The target was immunity protein 50 of a polymorphic toxin system from Pseudomonadota, possibly a single domain of it, and the starting design was an antibody Fv.

Target: MHFSTLLIHDATLSAIYVSWEAARCDIRLLPVGLPPHMLVFEGFTSIELPRRESWGPSSSVNSSAELKTGQFEIELQSGDTLRIEAAHWSFRPEVG

Starting design: VH: QVQLVQSGAEVKKPGSSVKVSCKASGGSFDEPLFGWVRQAPGQGLEWMGVISPVFGQTDYPQRFQGRVTITADESTATAYMELRSLRSDDTAVYYCARTILEEISSRGYGYWGQGTLVTVSS VL: DIQMTQSPSSLSASVGDRVTITCRASDMIRNFLNWYQHKPGEAPKLLIYSASNLHTGVPSRFSGSGSGTDFTLTINNLQPEDFATYYCQQGKKHPLSFGGGTKVEIK

Folding the sequences together gives this model.
Amino acid sequence: MHFSTLLIHDATLSAIYVSWEAARCDIRLLPVGLPPHMLVFEGFTSIELPRRESWGPSSSVNSSAELKTGQFEIELQSGDTLRIEAAHWSFRPEVG
Amino acid sequence: QVQLVQSGAEVKKPGSSVKVSCKASGGSFDEPLFGWVRQAPGQGLEWMGVISPVFGQTDYPQRFQGRVTITADESTATAYMELRSLRSDDTAVYYCARTILEEISSRGYGYWGQGTLVTVSS
Amino acid sequence: DIQMTQSPSSLSASVGDRVTITCRASDMIRNFLNWYQHKPGEAPKLLIYSASNLHTGVPSRFSGSGSGTDFTLTINNLQPEDFATYYCQQGKKHPLSFGGGTKVEIK
Repeated sequence: MHFSTLLIHDATLSAIYVSWEAARCDIRLLPVGLPPHMLVFEGFTSIELPRRESWGPSSSVNSSAELKTGQFEIELQSGDTLRIEAAHWSFRPEVG
Repeated sequence: QVQLVQSGAEVKKPGSSVKVSCKASGGSFDEPLFGWVRQAPGQGLEWMGVISPVFGQTDYPQRFQGRVTITADESTATAYMELRSLRSDDTAVYYCARTILEEISSRGYGYWGQGTLVTVSS
Repeated sequence: DIQMTQSPSSLSASVGDRVTITCRASDMIRNFLNWYQHKPGEAPKLLIYSASNLHTGVPSRFSGSGSGTDFTLTINNLQPEDFATYYCQQGKKHPLSFGGGTKVEIK
């Protein structure tokens, strides 16, 4: 299952949760027309979660891709880009 | 060999809807993305949207949001595109297309259906 | 949305010529750029994916180059079957978008 088949364009990012000891990064997304979902990265070895742009408290996803195996990018419409290096990912409804 | 076979040509009246089918064979149905592209007479190619069968997700250009619905039936390996509230400028050849698996992130469509002519006239 | 500008809109060439078509994106798309050939009455055919990779079955006289915003499709030793319309398409951001096309005609 390829990360690039996940269509999260225009999903609203509302929260990011990081468990350092579990090496887990959970991104809470509200996809267009769907209930909230969690995009979960497990076994992360690097996370970059910039929030530099001043244009609002939350952002919609502009694009997302796995550039190389285990190297993920989530570009926000604000201009910030989240970068995650992780072993596994999943996308599931929140509380399901 | 991957093949995409579309339903036949249709003649429709303004205000009606059309649903074009695209049956995939010769490859996996849930690994790639399936897109729909149309070409009106004398015009270039226009992207209408995409479906990810494995996640059941779709995405559409804003100009088509609310008028187009793309669906997939994994049991029959068939994708569908429904366009509602037809107008005369919706007359076009409609193609379904499937991404290559060598590099899914490219969003390159390596496999295309034969096209379905939809004519909208009073 | 990302606009794709192709040039020229048409060109005339002879068998054996080297033909160059350019495509410019209105925003950075890295190498997420694909090239298609389209003949009347046929479906489009993928030639090049990810800017420079030749799709299976495509003759080696076709090549692609570029990254970022500026891209080029080159056809060496033009053949009679190469007279067609060519489109670029960006794959970086939804909505996906095509260039306006370049019609390559026999001189």

Residues are numbered sequentially along each chain. All structures and outcomes described here came from computational prediction, and none was confirmed by experiment.

The heavy chain lay across the target's N-terminal segment. In its first loop, CDR-H1, L33 packed against target T5 and L7. In CDR-H2, S52 and Q57 touched target L7 and hydrogen-bonded to the backbone of T5 and L7, respectively. Heavy-chain V54 met target M1, F55 nestled among target M1, T5, L6, W89 and F91, and D59 hydrogen-bonded to target H9. From CDR-H3, I104 rested on target H2, S4 and T5, while R107 bonded to the backbone of S4.

The light chain faced a more polar surface, mostly of strands. Its R30 and K92 formed salt bridges with target E73 and E75, its K92 and K93 hydrogen-bonded to target S63 and N62, and its H94 lay against target H9. Each trial was compared with the best design so far, called the template.

## Trial 1: Heavy-chain 33, 52 and 55

Heavy-chain L33→F + S52→E + F55→T greatly reduced predicted binding. The variant had no reliable pose, so its new contacts could not be read. The replacements enlarged one partner of target T5 and L7, put a charge where serine had bonded to the backbone, and removed the ring beside target W89 and F91. Any of these could have been responsible.

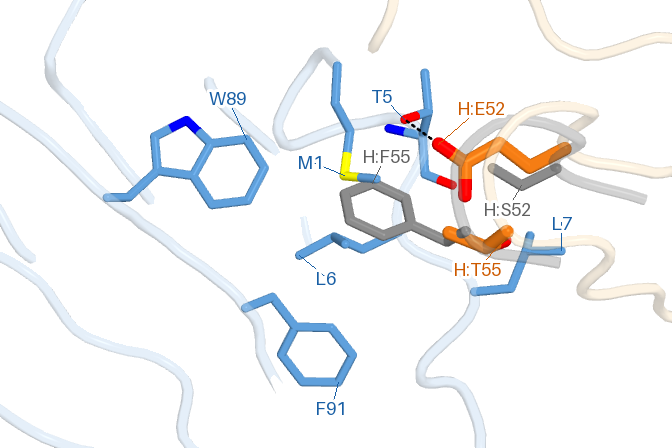
Heavy-chain F55→T + S52→E near target M1, T5, L6, L7, W89 and F91, with old side chains in gray, new ones in orange and target residues in blue. Dashes in these pictures mark polar contacts in a single prediction; only those that persist from model to model count as bonds in the text.

## Trial 2: Heavy-chain 52, 55 and 57

With heavy-chain S52→R + F55→Y + Q57→R, predicted binding was again sharply reduced, and the model could not place the antibody with confidence. Two long, charged side chains had replaced neutral hydrogen-bonding ones beside target L7, and a hydroxyl had entered a largely nonpolar patch. Crowding and the cost of burying polar groups were plausible causes, but no replacement could be singled out.

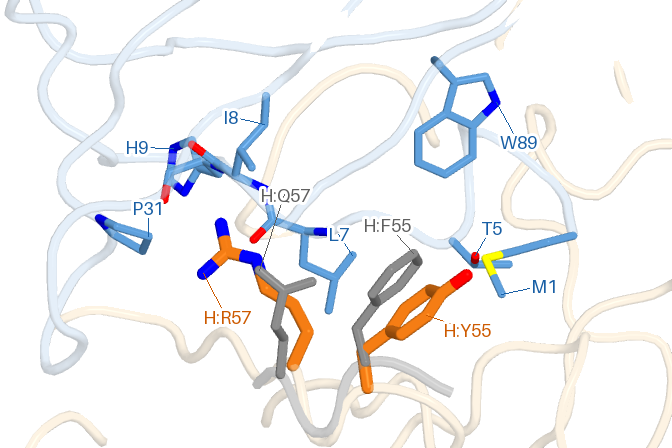
Heavy-chain Q57→R + F55→Y, laid onto the template's pose near target M1, T5, L7, I8, H9, P31 and W89.

## Trial 3: Light-chain 30

Light-chain R30→Y left predicted binding essentially unchanged. Arginine had packed on target L67 and paired with E73, though it also sat near the like charge of target R83. Tyrosine kept the packing and offered E73 a hydrogen bond instead. Among other shifts, light-chain K92 lost its salt bridge to target E75. Gains and losses apparently balanced, and the template kept its arginine.

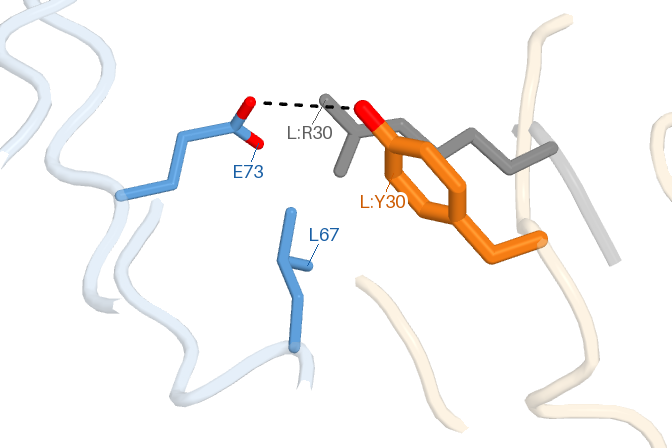
Light-chain R30→Y beside target L67 and E73.

## Trial 4: Heavy-chain 33

Predicted binding was reduced by heavy-chain L33→M. Leucine had packed against target T5 and L7, whereas the methionine variant yielded no trustworthy pose. Both side chains are hydrophobic and similar in volume, which suggested that leucine's compact, branched shape mattered here.

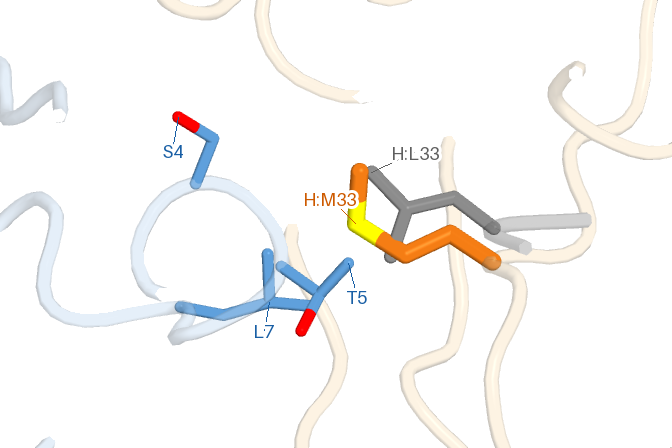
Heavy-chain L33→M near target S4, T5 and L7.

## Trial 5: Heavy-chain 57

Heavy-chain Q57→F caused a large reduction in predicted binding. Glutamine had lain against target L7 and bonded to its backbone. Phenylalanine's side chain could not make that bond, and its rigid ring may have fitted the space poorly, although the pose was too uncertain to show this.

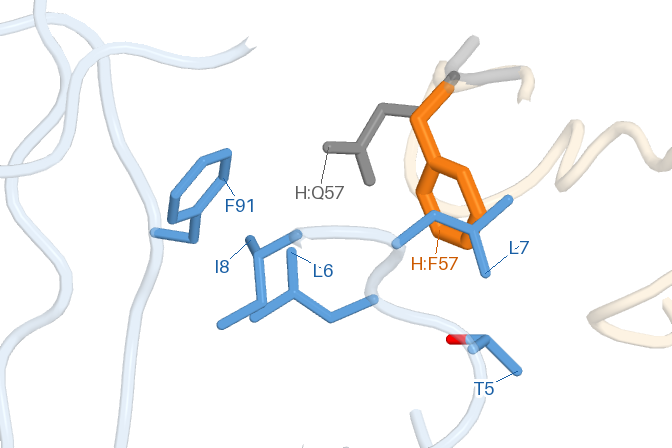
Heavy-chain Q57→F, laid onto the template's pose near target T5, L6, L7, I8 and F91.

## Trial 6: Heavy-chain 57

Heavy-chain Q57→M greatly improved predicted binding. Methionine gave up the hydrogen bond to the backbone of target L7 but extended its packing from L7 alone to I8, P31, L34 and F91 as well. The bond was therefore dispensable, and phenylalanine's difficulty had more likely been shape. A slender, flexible chain could apparently thread into a hydrophobic recess that a ring could not. This variant became the template.

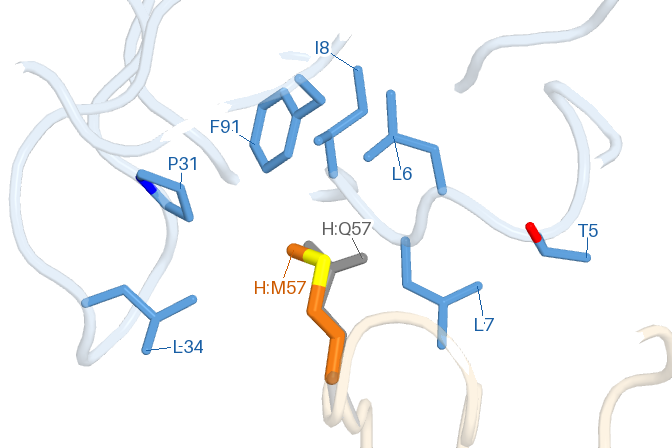
Heavy-chain Q57→M among target L7, I8, P31, L34 and F91.

## Trial 7: Heavy-chain 58

After heavy-chain T58→G, predicted binding was reduced. Both residues only grazed target L7, so direct contacts did not explain the loss. Glycine allows the backbone more freedom and may have loosened the segment carrying heavy-chain M57 and D59.

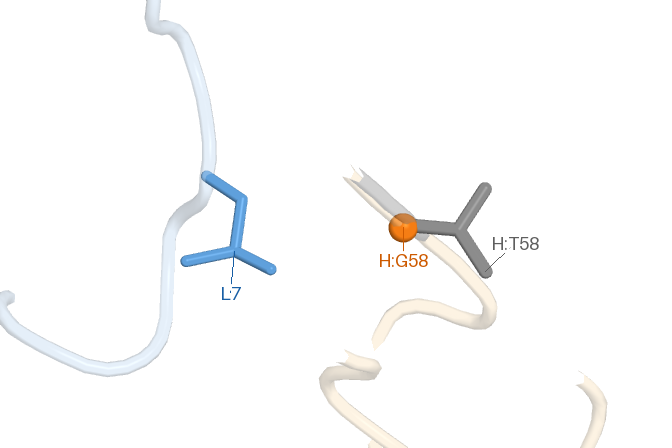
Heavy-chain T58→G near target L7.

## Trial 8: Heavy-chain 52

Heavy-chain S52→N reduced predicted binding. Asparagine preserved serine's bond to the backbone of target T5 and its packing on L7, and even added another hydrogen bond to T5. Although some contacts appeared elsewhere, heavy-chain F55 lost its packing on target T5 and W89, and heavy-chain I104 came away from target S4. The larger side chain seemed to gain a bond at the expense of its neighbours' fit, so serine stayed.

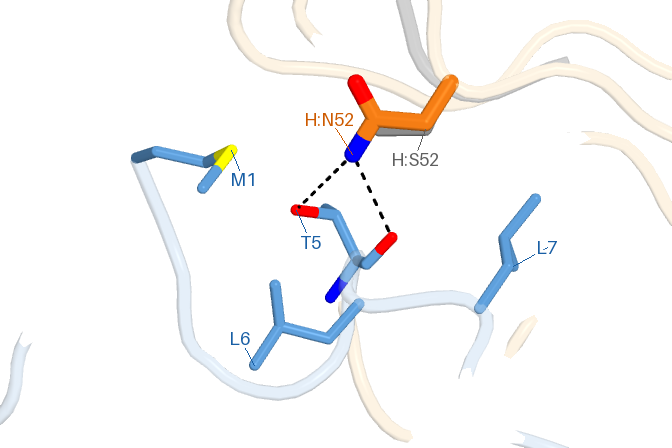
Heavy-chain S52→N beside target M1, T5, L6 and L7.

## Trial 9: Heavy-chain 51

Heavy-chain I51→L made no appreciable difference to predicted binding. Each isomer had only marginal contact with target L7, consistent with a position that contributed little directly. The replacement was not carried forward.

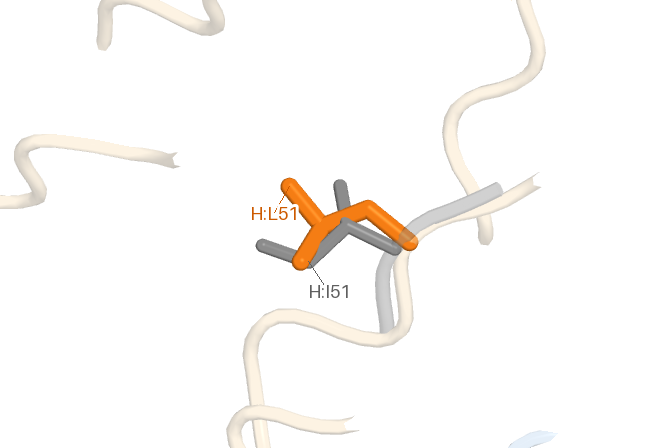
Heavy-chain I51→L, with no target residue close enough to be drawn.

## Trial 10: Light-chain 93

Predicted binding improved with light-chain K93→T. Lysine had packed on target N62 and hydrogen-bonded to it, while threonine merely brushed H9, N62 and S63. The hydrogen bonds from heavy-chain D59 to target H9 and from light-chain K92 to target S63 also disappeared. The contacts thus did not account for the gain, though holding a flexible, charged lysine at the interface may have been costly. Threonine entered the template.

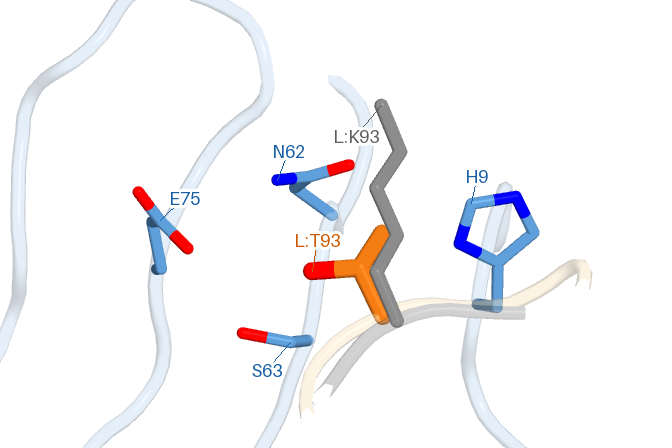
Light-chain K93→T near target H9, N62, S63 and E75.

## Trial 11: Light-chain 94

Light-chain H94→Y improved predicted binding further and was kept. Like histidine, tyrosine packed on target H9 and bonded to it through its own backbone, but the larger ring also reached target L7. Heavy-chain D59 regained its bond to H9. Meanwhile, heavy-chain R107 switched from the backbone of target S4 to that of S64, and heavy-chain I104 lost its packing on target T5. Fuller burial of the hydrophobic L7 was a likely source of the gain.

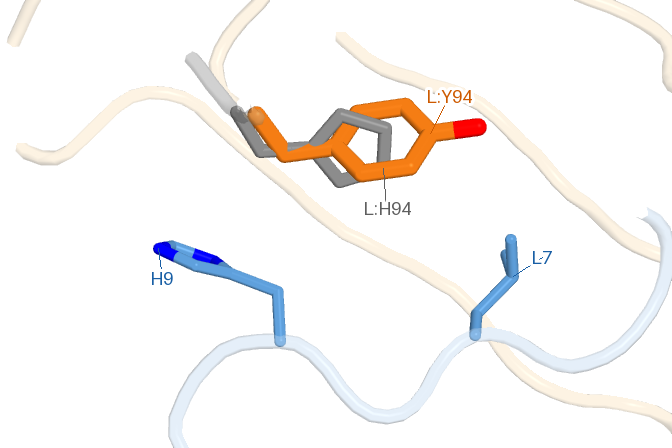
Light-chain H94→Y beside target L7 and H9.

## Trial 12: Heavy-chain 58 and light-chain 32 and 93

The combination of heavy-chain T58→V + light-chain F32→I + light-chain T93→Y improved predicted binding. Valine, branched like threonine, remained at the fringe of target L7. Light-chain I32 made no consistent contact where phenylalanine had skimmed target A65 and L67. Light-chain Y93 changed the most, lying across target N62, S63 and E75 and hydrogen-bonding to E75. Heavy-chain M57 also gained packing on target P31.

Tyrosine's broad ring and polar tip made it the most plausible contributor, but its effect was not isolated. All three replacements passed into the template.

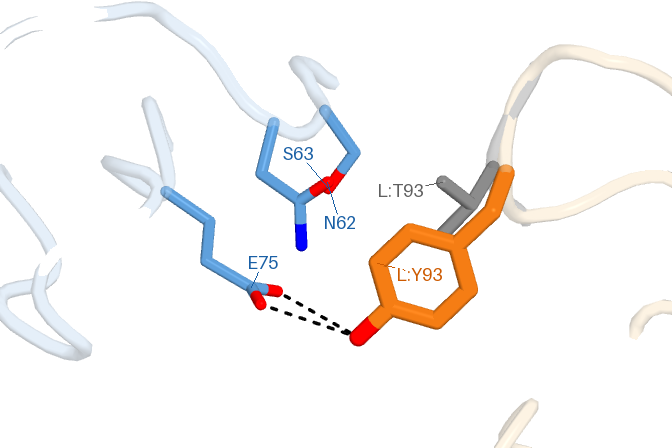
Light-chain T93→Y beside target N62, S63 and E75.

## Trial 13: Heavy-chain 107

Heavy-chain R107→Q reduced predicted binding. In this template, arginine only lightly touched target S4 and S64, and glutamine retained just the touch on S4. Heavy-chain M57 and light-chain K92 gained contacts, so the loss had no clear structural explanation. Arginine's reach or charge may have helped, given its bonds to the target backbone in earlier designs.

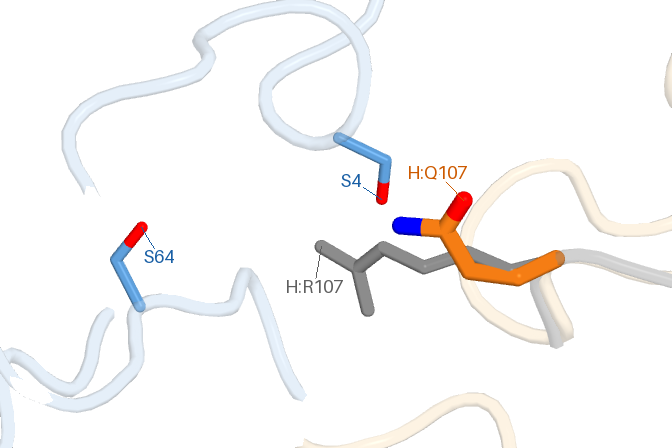
Heavy-chain R107→Q near target S4 and S64.

## Trial 14: Heavy-chain 57

A large reduction in predicted binding followed heavy-chain M57→Y. Methionine had fitted among target L7, P31, L34 and F91, but with tyrosine no dependable pose emerged. Together with the phenylalanine result, this suggested that the recess had too little room for an aromatic ring, with or without a hydroxyl.

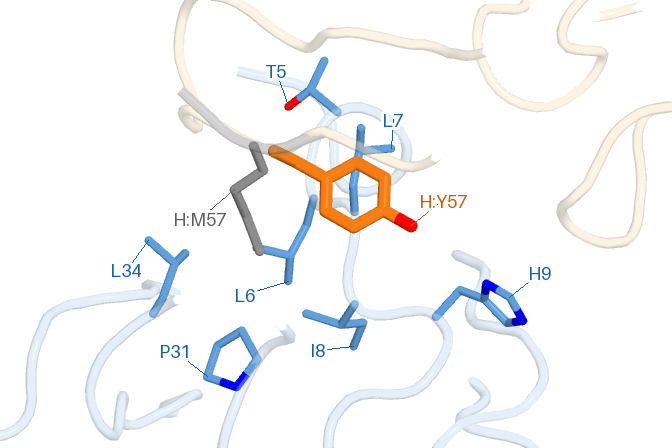
Heavy-chain M57→Y, laid onto the template's pose near target L7, I8, H9, P31 and L34.

## Trial 15: Heavy-chain 33 and 55 and light-chain 93

Heavy-chain L33→S + heavy-chain F55→Y + light-chain Y93→R markedly reduced predicted binding. Serine lost leucine's packing on target T5 and L7. Heavy-chain Y55 still met target M1 and L6 but no longer packed on T5, W89 or F91. Light-chain R93 stayed on target N62 and S63, bonding to N62 but leaving E75, and heavy-chain M57 came away from target P31. New backbone bonds from heavy-chain R107 did not compensate. The widespread loss of packing probably mattered, though the replacements could not be judged separately.

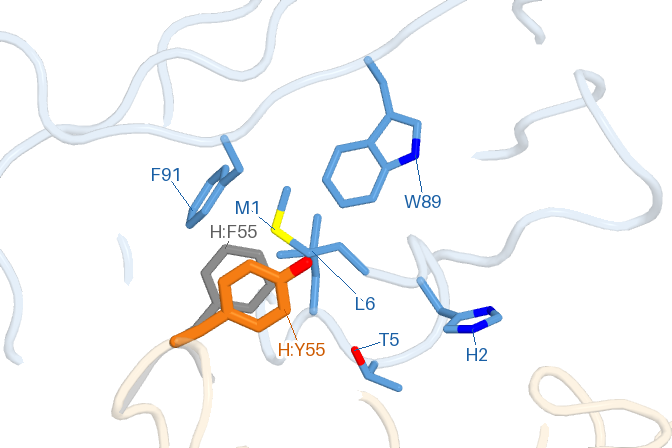
Heavy-chain F55→Y near target M1, H2, T5, L6, W89 and F91.

## The final design

The best design was the template from trial 12, carrying heavy-chain Q57→M + T58→V and light-chain F32→I + K93→Y + H94→Y. Its modelled interface was confident, and its predicted binding was greatly improved over the start.

Final design: VH: QVQLVQSGAEVKKPGSSVKVSCKASGGSFDEPLFGWVRQAPGQGLEWMGVISPVFGMVDYPQRFQGRVTITADESTATAYMELRSLRSDDTAVYYCARTILEEISSRGYGYWGQGTLVTVSS VL: DIQMTQSPSSLSASVGDRVTITCRASDMIRNILNWYQHKPGEAPKLLIYSASNLHTGVPSRFSGSGSGTDFTLTINNLQPEDFATYYCQQGKYYPLSFGGGTKVEIK

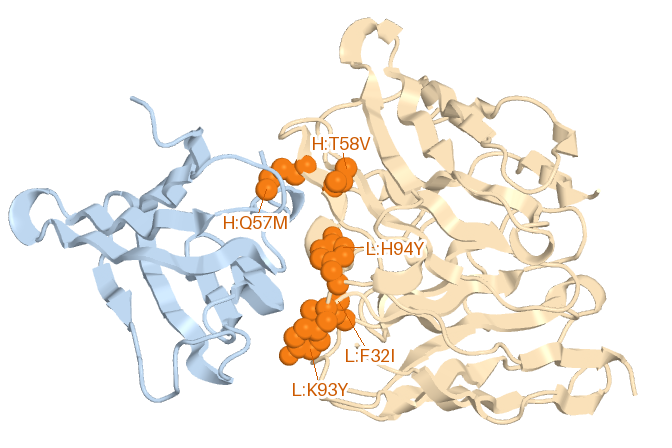
The final complex, with the target in pale blue, the binder in pale orange and side chains that differ from the start as orange spheres.

## What the target wanted

The predictions favored close hydrophobic packing around target L7 and its neighbours. In the heavy chain, this meant a branched leucine at 33, a small serine at 52 bonded to the backbone of target T5, and above all a flexible methionine at 57 reaching target P31, L34 and F91. Heavy-chain F55 covered the patch from target M1 to W89 and F91, although it was never replaced alone. Light-chain Y94 added cover over target L7 and, with heavy-chain D59, held H9.

On the polar strands, the favored design paired light-chain R30 with target E73, where tyrosine served about as well, and light-chain K92 with target E75. At light-chain 93, threonine outperformed lysine, and tyrosine belonged to the best combination.

The predictions argued against rings at heavy-chain 57, enlargement at 52, methionine at 33, glycine at 58 and glutamine in place of R107. Combinations that put charges into the heavy chain's nonpolar patch also fared poorly. Throughout, a snug side-chain fit appeared to count for more than an extra hydrogen bond.